User: What surface of the ribosome maturation factor RimM does this 83-residue minibinder cover?

Target: MTDELIAVGKVTGHFGVRGWLKVYSFTQPMENIANYPQWYVGGEVIKGIKAKRHGKTMVAYFKGCDNRAKSQPYIGQEICISAADLDQLPDGEYYWMQLIGLQVIDQHGQQLGTVQSLFETGANDVLVVKDEAGQEHLLPYEMENTVKEINLEAGTMIVDWQADSA

Starting binder: MLKDLEIYSFNGHLFIKLPNTFSDSILKEVKEWLKKNAEEFIKFKPIVVKFKDEDGDYFYLVFYIYEDENGKLKIKVKEVVGR

Co-folded model of the target and the binder:
């Protein structure tokens, strides 16, 4: 079995005072993160996970972490799963979690930032790209039209930046 | 009148960032603004508007302007949860 881990989410903060944690899911739909049988957080195997949607976010409880002090070490950590738990996709198709974290570079070699997230619109999905200054750029995720190349080994996404001021 | 909007288009998408905290009143203003200018906005599918929620986090609403069977302009709204 492979030891490779794939990030599928991130612990973003406390939810309440009884050890629940806010979770940002990279999965589509976001609730699918709860369906994976085994989470790895901060390199630790998490035993006994309750995860559910709460409003506009996911929340999770790790067995035994019933107050903020016990759950604090997980804040800011990625939630990973074994790569063996993912189905292989055809060439040119990617899970959202494979896209999150890629460095986005335009057609002139200028770095636009890192893919922070995606969301559905009913049309193309939208990439949320955030630079080091905190500026967000939204781009349609369209292979061949907007996105010219994805290189997972290099951690890069090449785009044709075509934004017009309105 | 909405102030300090960031607006750009990209491949038939219109992206708008509002500095306002979300409320039903602000949503109504956005819908009215889109309706008043629907001839200009209908070419964009979709129109994505970023709002700040009450907790200071951001979320998106997706607007579609379309012409119904009777030729009347309508707006469909889809909420995108924070991801």
């Amino acid at each position: 079995m492979t030891d490779e881990l794939i990030a599928v989410g991130k612990v973003t903060g406390h939810f309440g005072v009884r050890g629940w944690l806010k979770v940002y899911s990279f999965t589509q739909p976001m609730e699918n993160i709860a369906n994976y049988p085994q989470w790895y957080v901060g390199g630790e195997v998490i035993k006994g996970i309750k995860a559910k949607r709460h409003g506009k976010t996911m929340v999770a409880y790790f067995k035994g972490c019933d107050n903020r002090a016990k759950s604090q070490p997980y804040i800011g950590q990625e939630i990973c799963i074994s790569a063996a738990d993912l189905d292989q996709l055809p060439d040119g198709e990617y899970y959202w979690m494979q896209l999150i974290g890629l460095q986005v570079i335009d057609q002139h070699g200028q770095q636009l930032g890192t893919v922070q997230s995606l969301f559905e619109t009913g049309a193309n999905d939208v990439l949320v790209v955030k630079d080091e200054a905190g500026q967000e750029h939204l781009l349609p995720y369209e292979m061949e039209n907007t996105v010219k190349e994805i290189n997972l080994e290099a951690g890069t996404m090449i785009v044709d930046w075509q934004a017009d001021s309105a | 009148m909405l102030k300090d909007l960031e607006i750009y288009s990209f491949n038939g998408h219109l992206f708008i960032k509002l500095p306002n905290t979300f409320s039903d009143s602000i949503l109504k203003e956005v819908k009215e603004w889109l309706k008043k200018n629907a001839e200009e906005f209908i070419k964009f599918k979709p129109i994505v508007v970023k709002f700040k929620d009450e907790d200071g986090d951001y979320f998106y609403l997706v607007f579609y302007i379309y012409e119904d069977e009777n030729g009347k302009l309508k707006i469909k709204v889809k909420e995108v949860v924070g991801r």

Model: Its strands cover a hydrophobic patch formed by target F119, V126, L138 and P140, bordered by the T121 loop, acidic E136 and the tail around W161. Binder F10, F15 and Y60 rest on this patch, while Y8 and Y64 hydrogen bond to the target backbone. All structures and binding effects here are computed predictions rather than measurements.

User: The first trial changes the binder's F to Q at position 10, N to G at 11, H to F at 13 and W to F at 33. What happens?

Model: This is a better predicted binder and becomes the running best. Q10 trades some hydrophobic packing for hydrogen bonds to target T146 and the backbone of D160 and Q162. F13 keeps histidine's contact with target P140 and adds A123, N124 and V126. These gains may outweigh the hydrogen bonds lost by binder positions 9 and 11, though no substitution is isolated. Helix position 33 stays outside the interface.

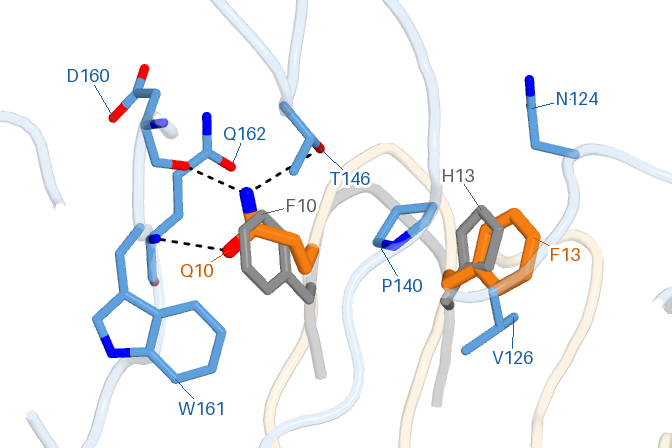
F to Q at position 10 and H to F at 13, with old side chains gray, new ones orange and target residues, including V126, P140 and T146, blue. Throughout, dashed lines are the polar contacts of just the one model drawn; some don't hold up in repeat predictions, and the text doesn't count them.

User: What about R to Q at position 83?

Model: It is predicted to be neutral and is not kept. The binder's terminal arginine rests against target Y24, whereas glutamine only grazes it, suggesting that this packing contributes little here.

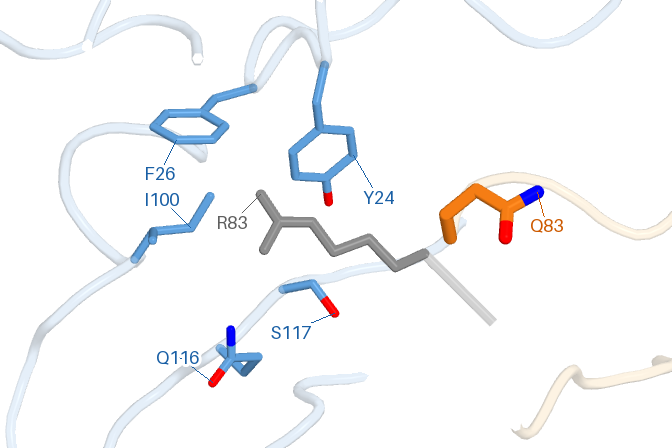
R to Q at position 83, with target Y24 and S117.

User: And F to Q at position 13 with Y to L at 60?

Model: Predicted affinity falls sharply, so the running best stands. The pair removes one ring from target V126 and P140, and another that covers F119 and L138 while hydrogen bonding to E136. Either loss could matter, but the variant cannot be placed reliably, leaving its new contacts unknown.

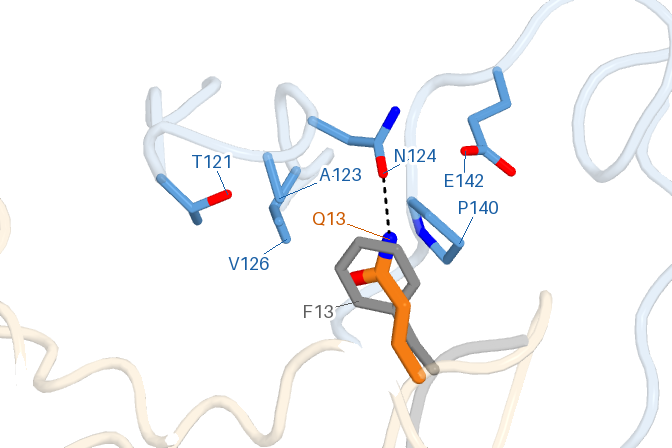
F to Q at position 13, with target V126 and P140.

User: How do S to Y at position 9 and G to K at 11 fare?

Model: They are predicted to be strongly deleterious and are dropped. Binder S9 skims the target's tail, and G11 sits in a loop beside target P140, E142 and T146. Larger side chains might crowd these spots or distort the loop, but no dependable complex emerges to show it.

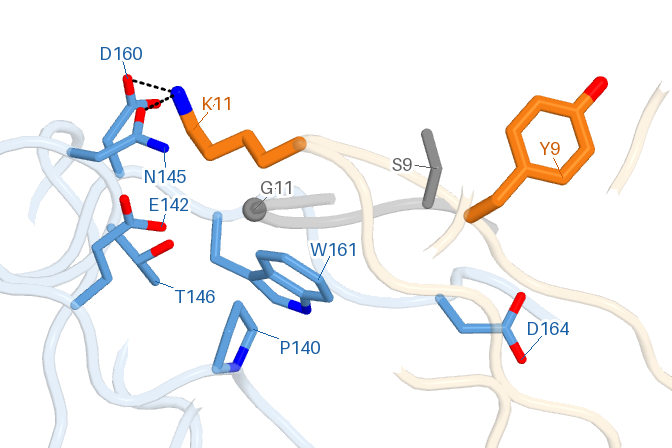
S to Y at position 9 and G to K at 11, with target E142, T146 and D164.

User: What follows from Q to L at position 10, G to A at 11, F to L at 13 and R to E at 83?

Model: A far poorer predicted binder results, and it is discarded. Leucine cannot supply Q10's side-chain hydrogen bonds or F13's flat ring, and the charge beside target Y24 reverses. With the binding arrangement uncertain, the role of each change, including the added methyl at 11, is unresolved.

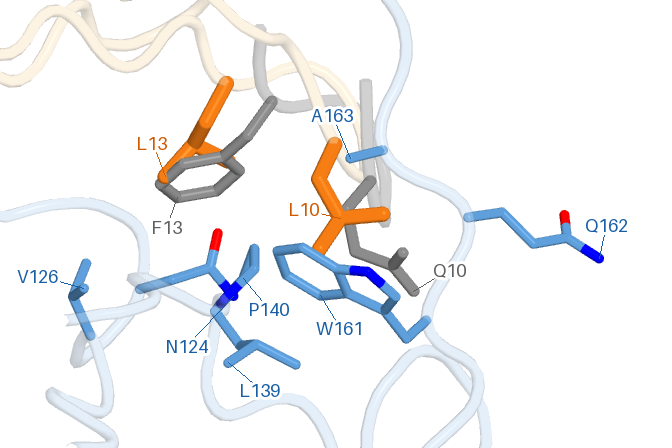
Q to L at position 10 and F to L at 13, with target V126, P140 and Q162.

User: What does F to M at position 51 do?

Model: It is predicted to be beneficial and joins the running best. Neither side chain at this third-strand position holds a contact with the target, so the interface contacts do not explain the gain.

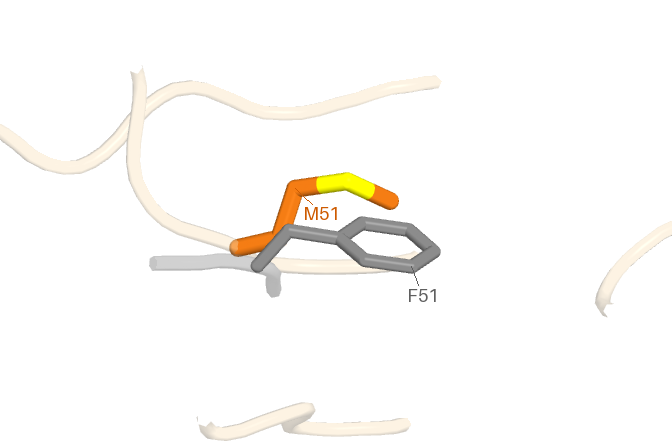
F to M at position 51, with no target residue near enough to draw.

User: How about Y to F at position 8, S to P at 9, F to W at 15 and Y to R at 64?

Model: The set is predicted to be severely damaging and is rejected. Both tyrosines that bond to the target backbone, at L138, T121 and A123, are gone. Proline may also disturb the first strand, and tryptophan may crowd target V126 and L138, although the modelled placement is too uncertain to tell.

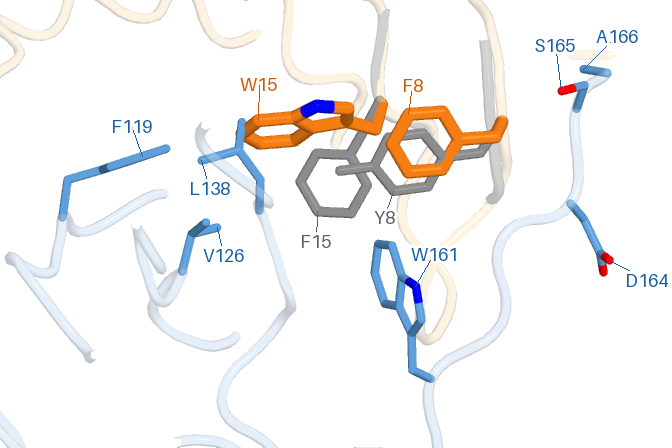
F to W at position 15 and Y to F at 8, overlaid on the earlier design's pose, with target V126, L138 and W161.

User: And K to A at position 50 with F to V at 59?

Model: Predicted affinity rises, and both substitutions carry forward. Position 50 gives up a salt bridge with target E136 and merely brushes L138, while binder K17 gains a hydrogen bond to the E136 backbone. Position 59 has no lasting target contact before or after. The new bond may help, but the cause is unclear.

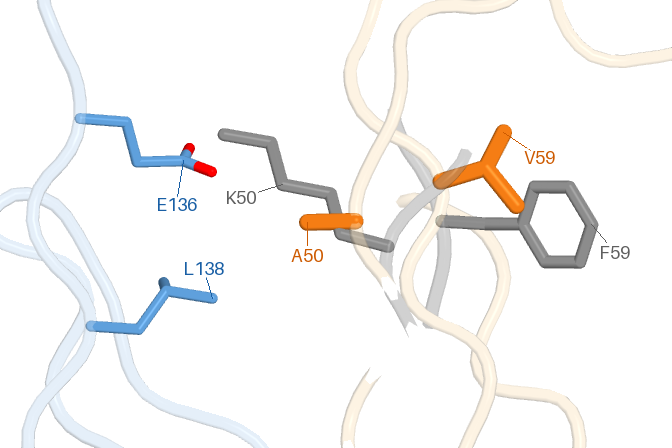
K to A at position 50 and F to V at 59, with target E136 and L138.

User: What comes of Y to T at position 58 and E to L at 79?

Model: They are predicted to be tolerated, without a gain, so neither stays. Packing against target E136 loosens at 58, and position 79 loses a glancing contact with K56, while binder I7 picks up target A166. The old contacts appear dispensable.

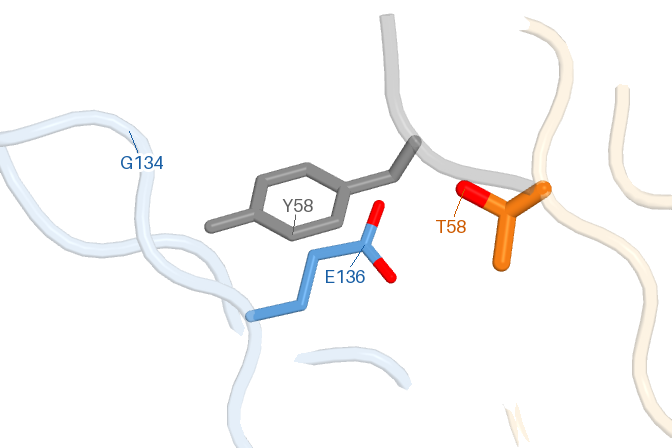
Y to T at position 58, with target G134 and E136.

User: What about I to V at position 26, Y to S at 58, E to D at 79 and R to Q at 83?

Model: Together they are predicted to be advantageous, and all enter the running best. S58 replaces packing against target E136 with a hydrogen bond, and binder K52 gains a salt bridge to that same glutamate. D79 turns a faint contact with target K56 into a salt bridge. Q83 still rests on target Y24 and adds bonds to S117 and the L118 backbone. Helix position 26 remains off the interface. Since Q83 alone is neutral in the earlier trial, its bonds may depend on the surrounding changes.

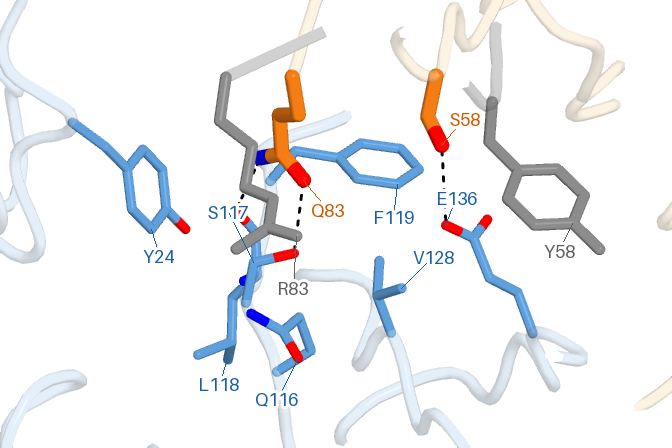
R to Q at position 83 and Y to S at 58, with target Y24, S117, L118 and E136.

User: How do Y to E at position 8, Y to W at 64, K to R at 78 and Q to E at 83 compare?

Model: Predicted affinity falls steeply, and the running best holds. E8 loses the bond to target L138, and E83 loses all of glutamine's contacts. W64 still bonds to the T121 backbone, as R78 now does, but only packs against A123. Added negative charge may suit this already acidic surface poorly.

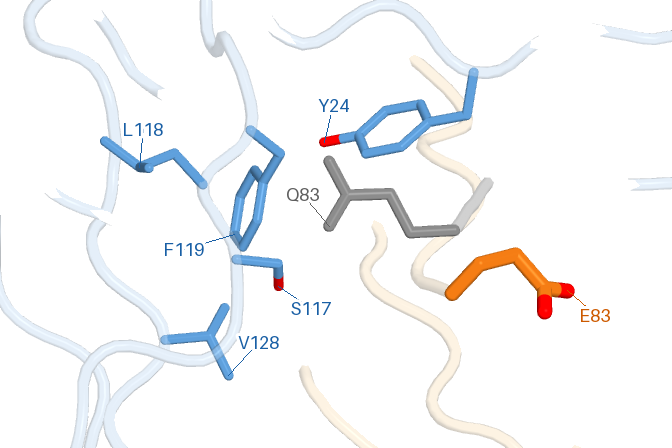
Q to E at position 83, with target Y24, S117 and L118.

User: And Y to G at position 8 with Q to E at 10?

Model: This is a poorer predicted binder and is set aside. Glycine gives up target L138 and A163. E10 lies against P140 and W161 but lacks the bonds to T146, D160 and Q162. Glutamine's amide can donate hydrogen bonds whereas charged glutamate cannot, which plausibly contributes.

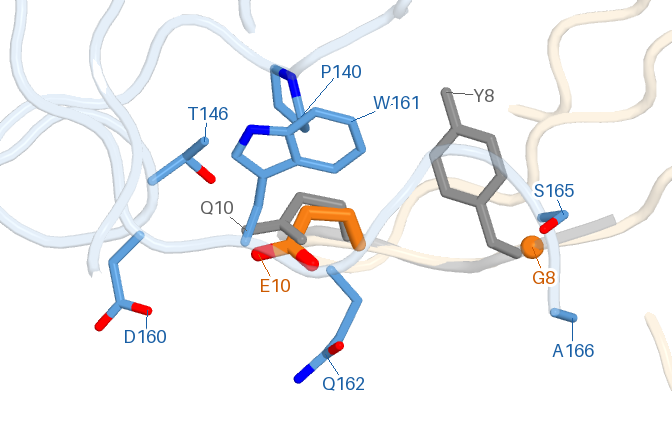
Q to E at position 10 and Y to G at 8, with target T146, D160 and Q162.

User: What happens with V to L at position 48, K to G at 52, Y to R at 64 and K to Q at 78?

Model: The combination is predicted to be deleterious and is not adopted. L48 reaches target V126 as well as F119, and Q78 bonds to the T121 backbone. That apparently cannot offset losing K52's salt bridge, Y64's hydrogen bonds and the packing of binder P46 and V62 against target T121.

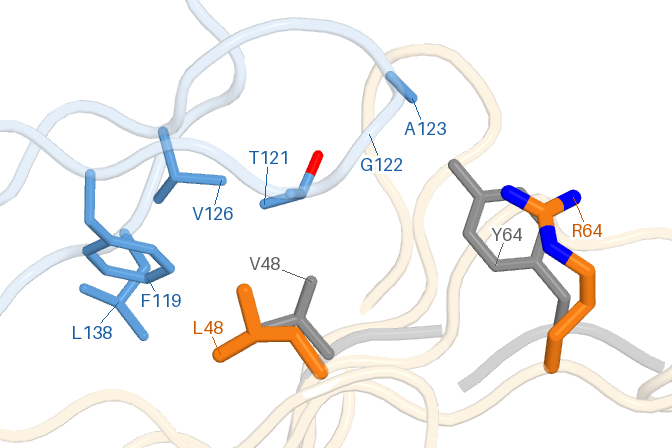
V to L at position 48 and Y to R at 64, with target F119, T121 and V126.

User: What about K to A at position 17 and Y to N at 60?

Model: Predicted affinity falls, so K17 and Y60 remain. Both positions lose their hydrogen bonds to target E136. N60 retains F119 but no longer reaches V128 or L138, suggesting it is too small to span the patch. Binder Q83's hydrogen bonds also disappear.

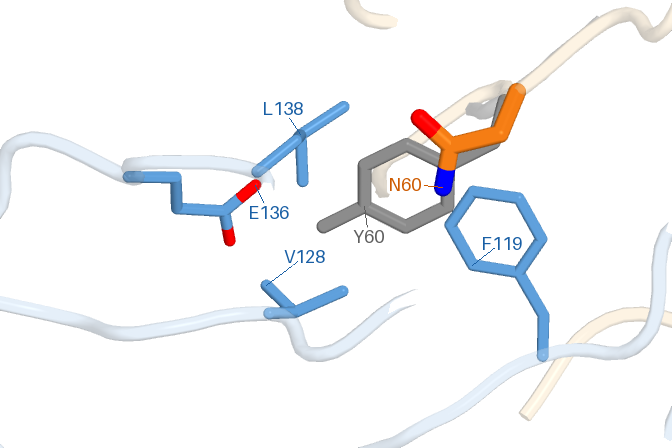
Y to N at position 60, with target F119, V128, E136 and L138.

User: And Y to I at position 8, S to T at 9, Q to T at 10 and D to M at 79?

Model: They are predicted to be damaging, and none is kept. I8 and T10 both touch target W161 but lack their predecessors' hydrogen bonds, and T9 loses a light contact with the tail. M79 cannot form the salt bridge to target K56, and binder Q83's bonds vanish too. The new packing seems a poor replacement for these polar links.

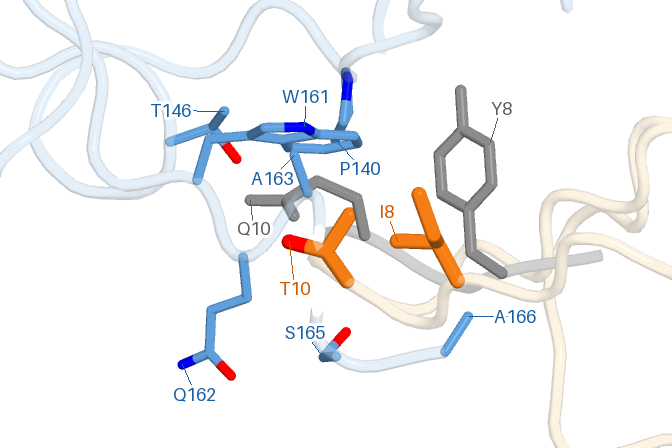
Q to T at position 10 and Y to I at 8, with target P140, T146 and W161.

User: How do I to H at position 7, Y to T at 8, Y to S at 64 and K to R at 78 fare?

Model: They make a poorer predicted binder, leaving the running best unchanged. T8 and S64 retain hydroxyls yet lose the bonds to the target backbone, probably because they lack tyrosine's reach. H7 loses a slight contact with the tail, and R78's new bond to target T121 does not rescue the set.

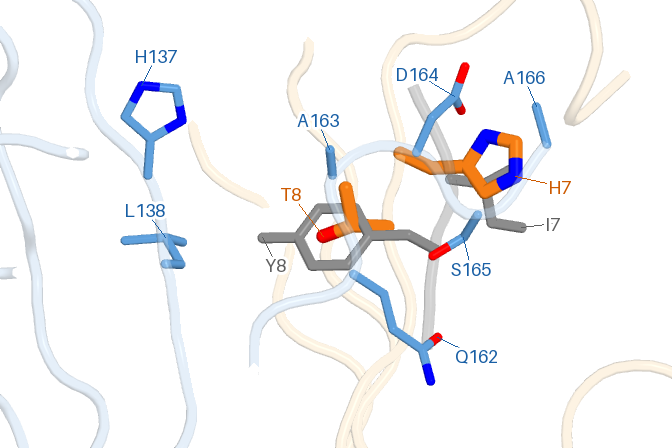
Y to T at position 8 and I to H at 7, with target L138, A163 and A166.

User: What of K to R at position 17, Y to L at 60, Y to F at 64 and V to T at 81?

Model: This trial is predicted to be strongly deleterious and is dropped. R17 preserves the bond to the target E136 backbone, but L60 keeps only F119, and T81 leaves F119. F64, lacking a hydroxyl, loses the bonds to T121 and A123. Binder Q83's bonds also go, so several losses probably add up.

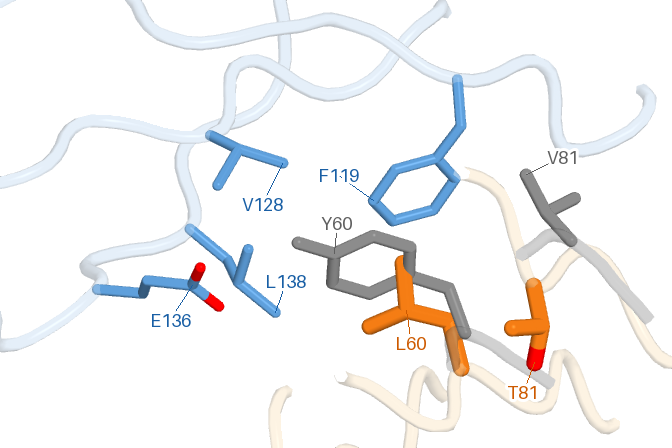
Y to L at position 60 and V to T at 81, with target F119, V128 and L138.

User: And D to G at position 4?

Model: It is predicted to be neutral, so D4 stays. Neither loop residue engages the target. Elsewhere, binder S9 gains a backbone bond with target D164 while binder Q83 loses its packing against Y24.

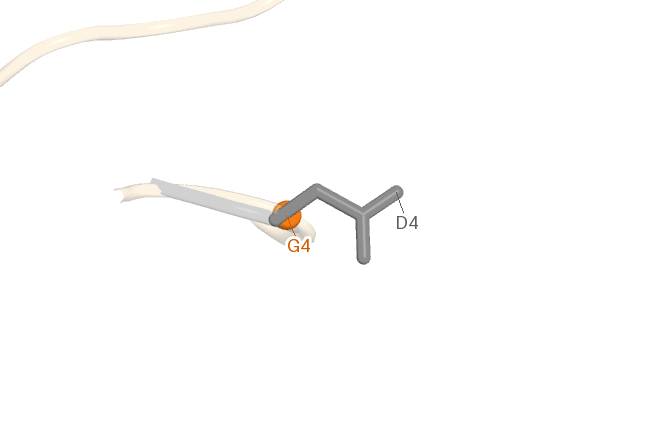
D to G at position 4, with no target residue close enough to show.

User: Which design is best overall?

Model: The design from the tenth trial, a far better predicted binder than the start, with a confidently modelled interface: MLKDLEIYSQGGFLFIKLPNTFSDSVLKEVKEFLKKNAEEFIKFKPIVVAMKDEDGDSVYLVFYIYEDENGKLKIKVKDVVGQ

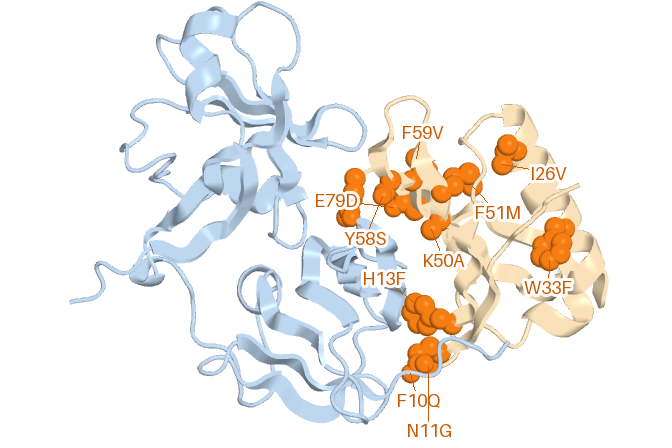
The whole final complex, with the target pale blue, the binder pale orange and side chains that differ from the start as orange spheres.

User: What does this target want from a binder?

Model: The predictions favor a hydrophobic center, with aromatic F13, F15 and Y60 and smaller V48 and V81 covering the patch around target F119, V126, L138 and P140. Around it, they favor side chains long enough to hydrogen bond to the target backbone: tyrosines at 8 and 64, and glutamines at 10 and, depending on context, 83. At the edges, binder K17, K52 and S58 meet target E136, and acidic D79 pairs with target K56.

They disfavor sets that remove the rings at 13 or 60, replace the tyrosines at 8 or 64, enlarge 9 and 11 together, or put glutamate at 8, 10 or 83. Most substitutions come in groups, so the evidence is firmer for this overall pattern than for any single position.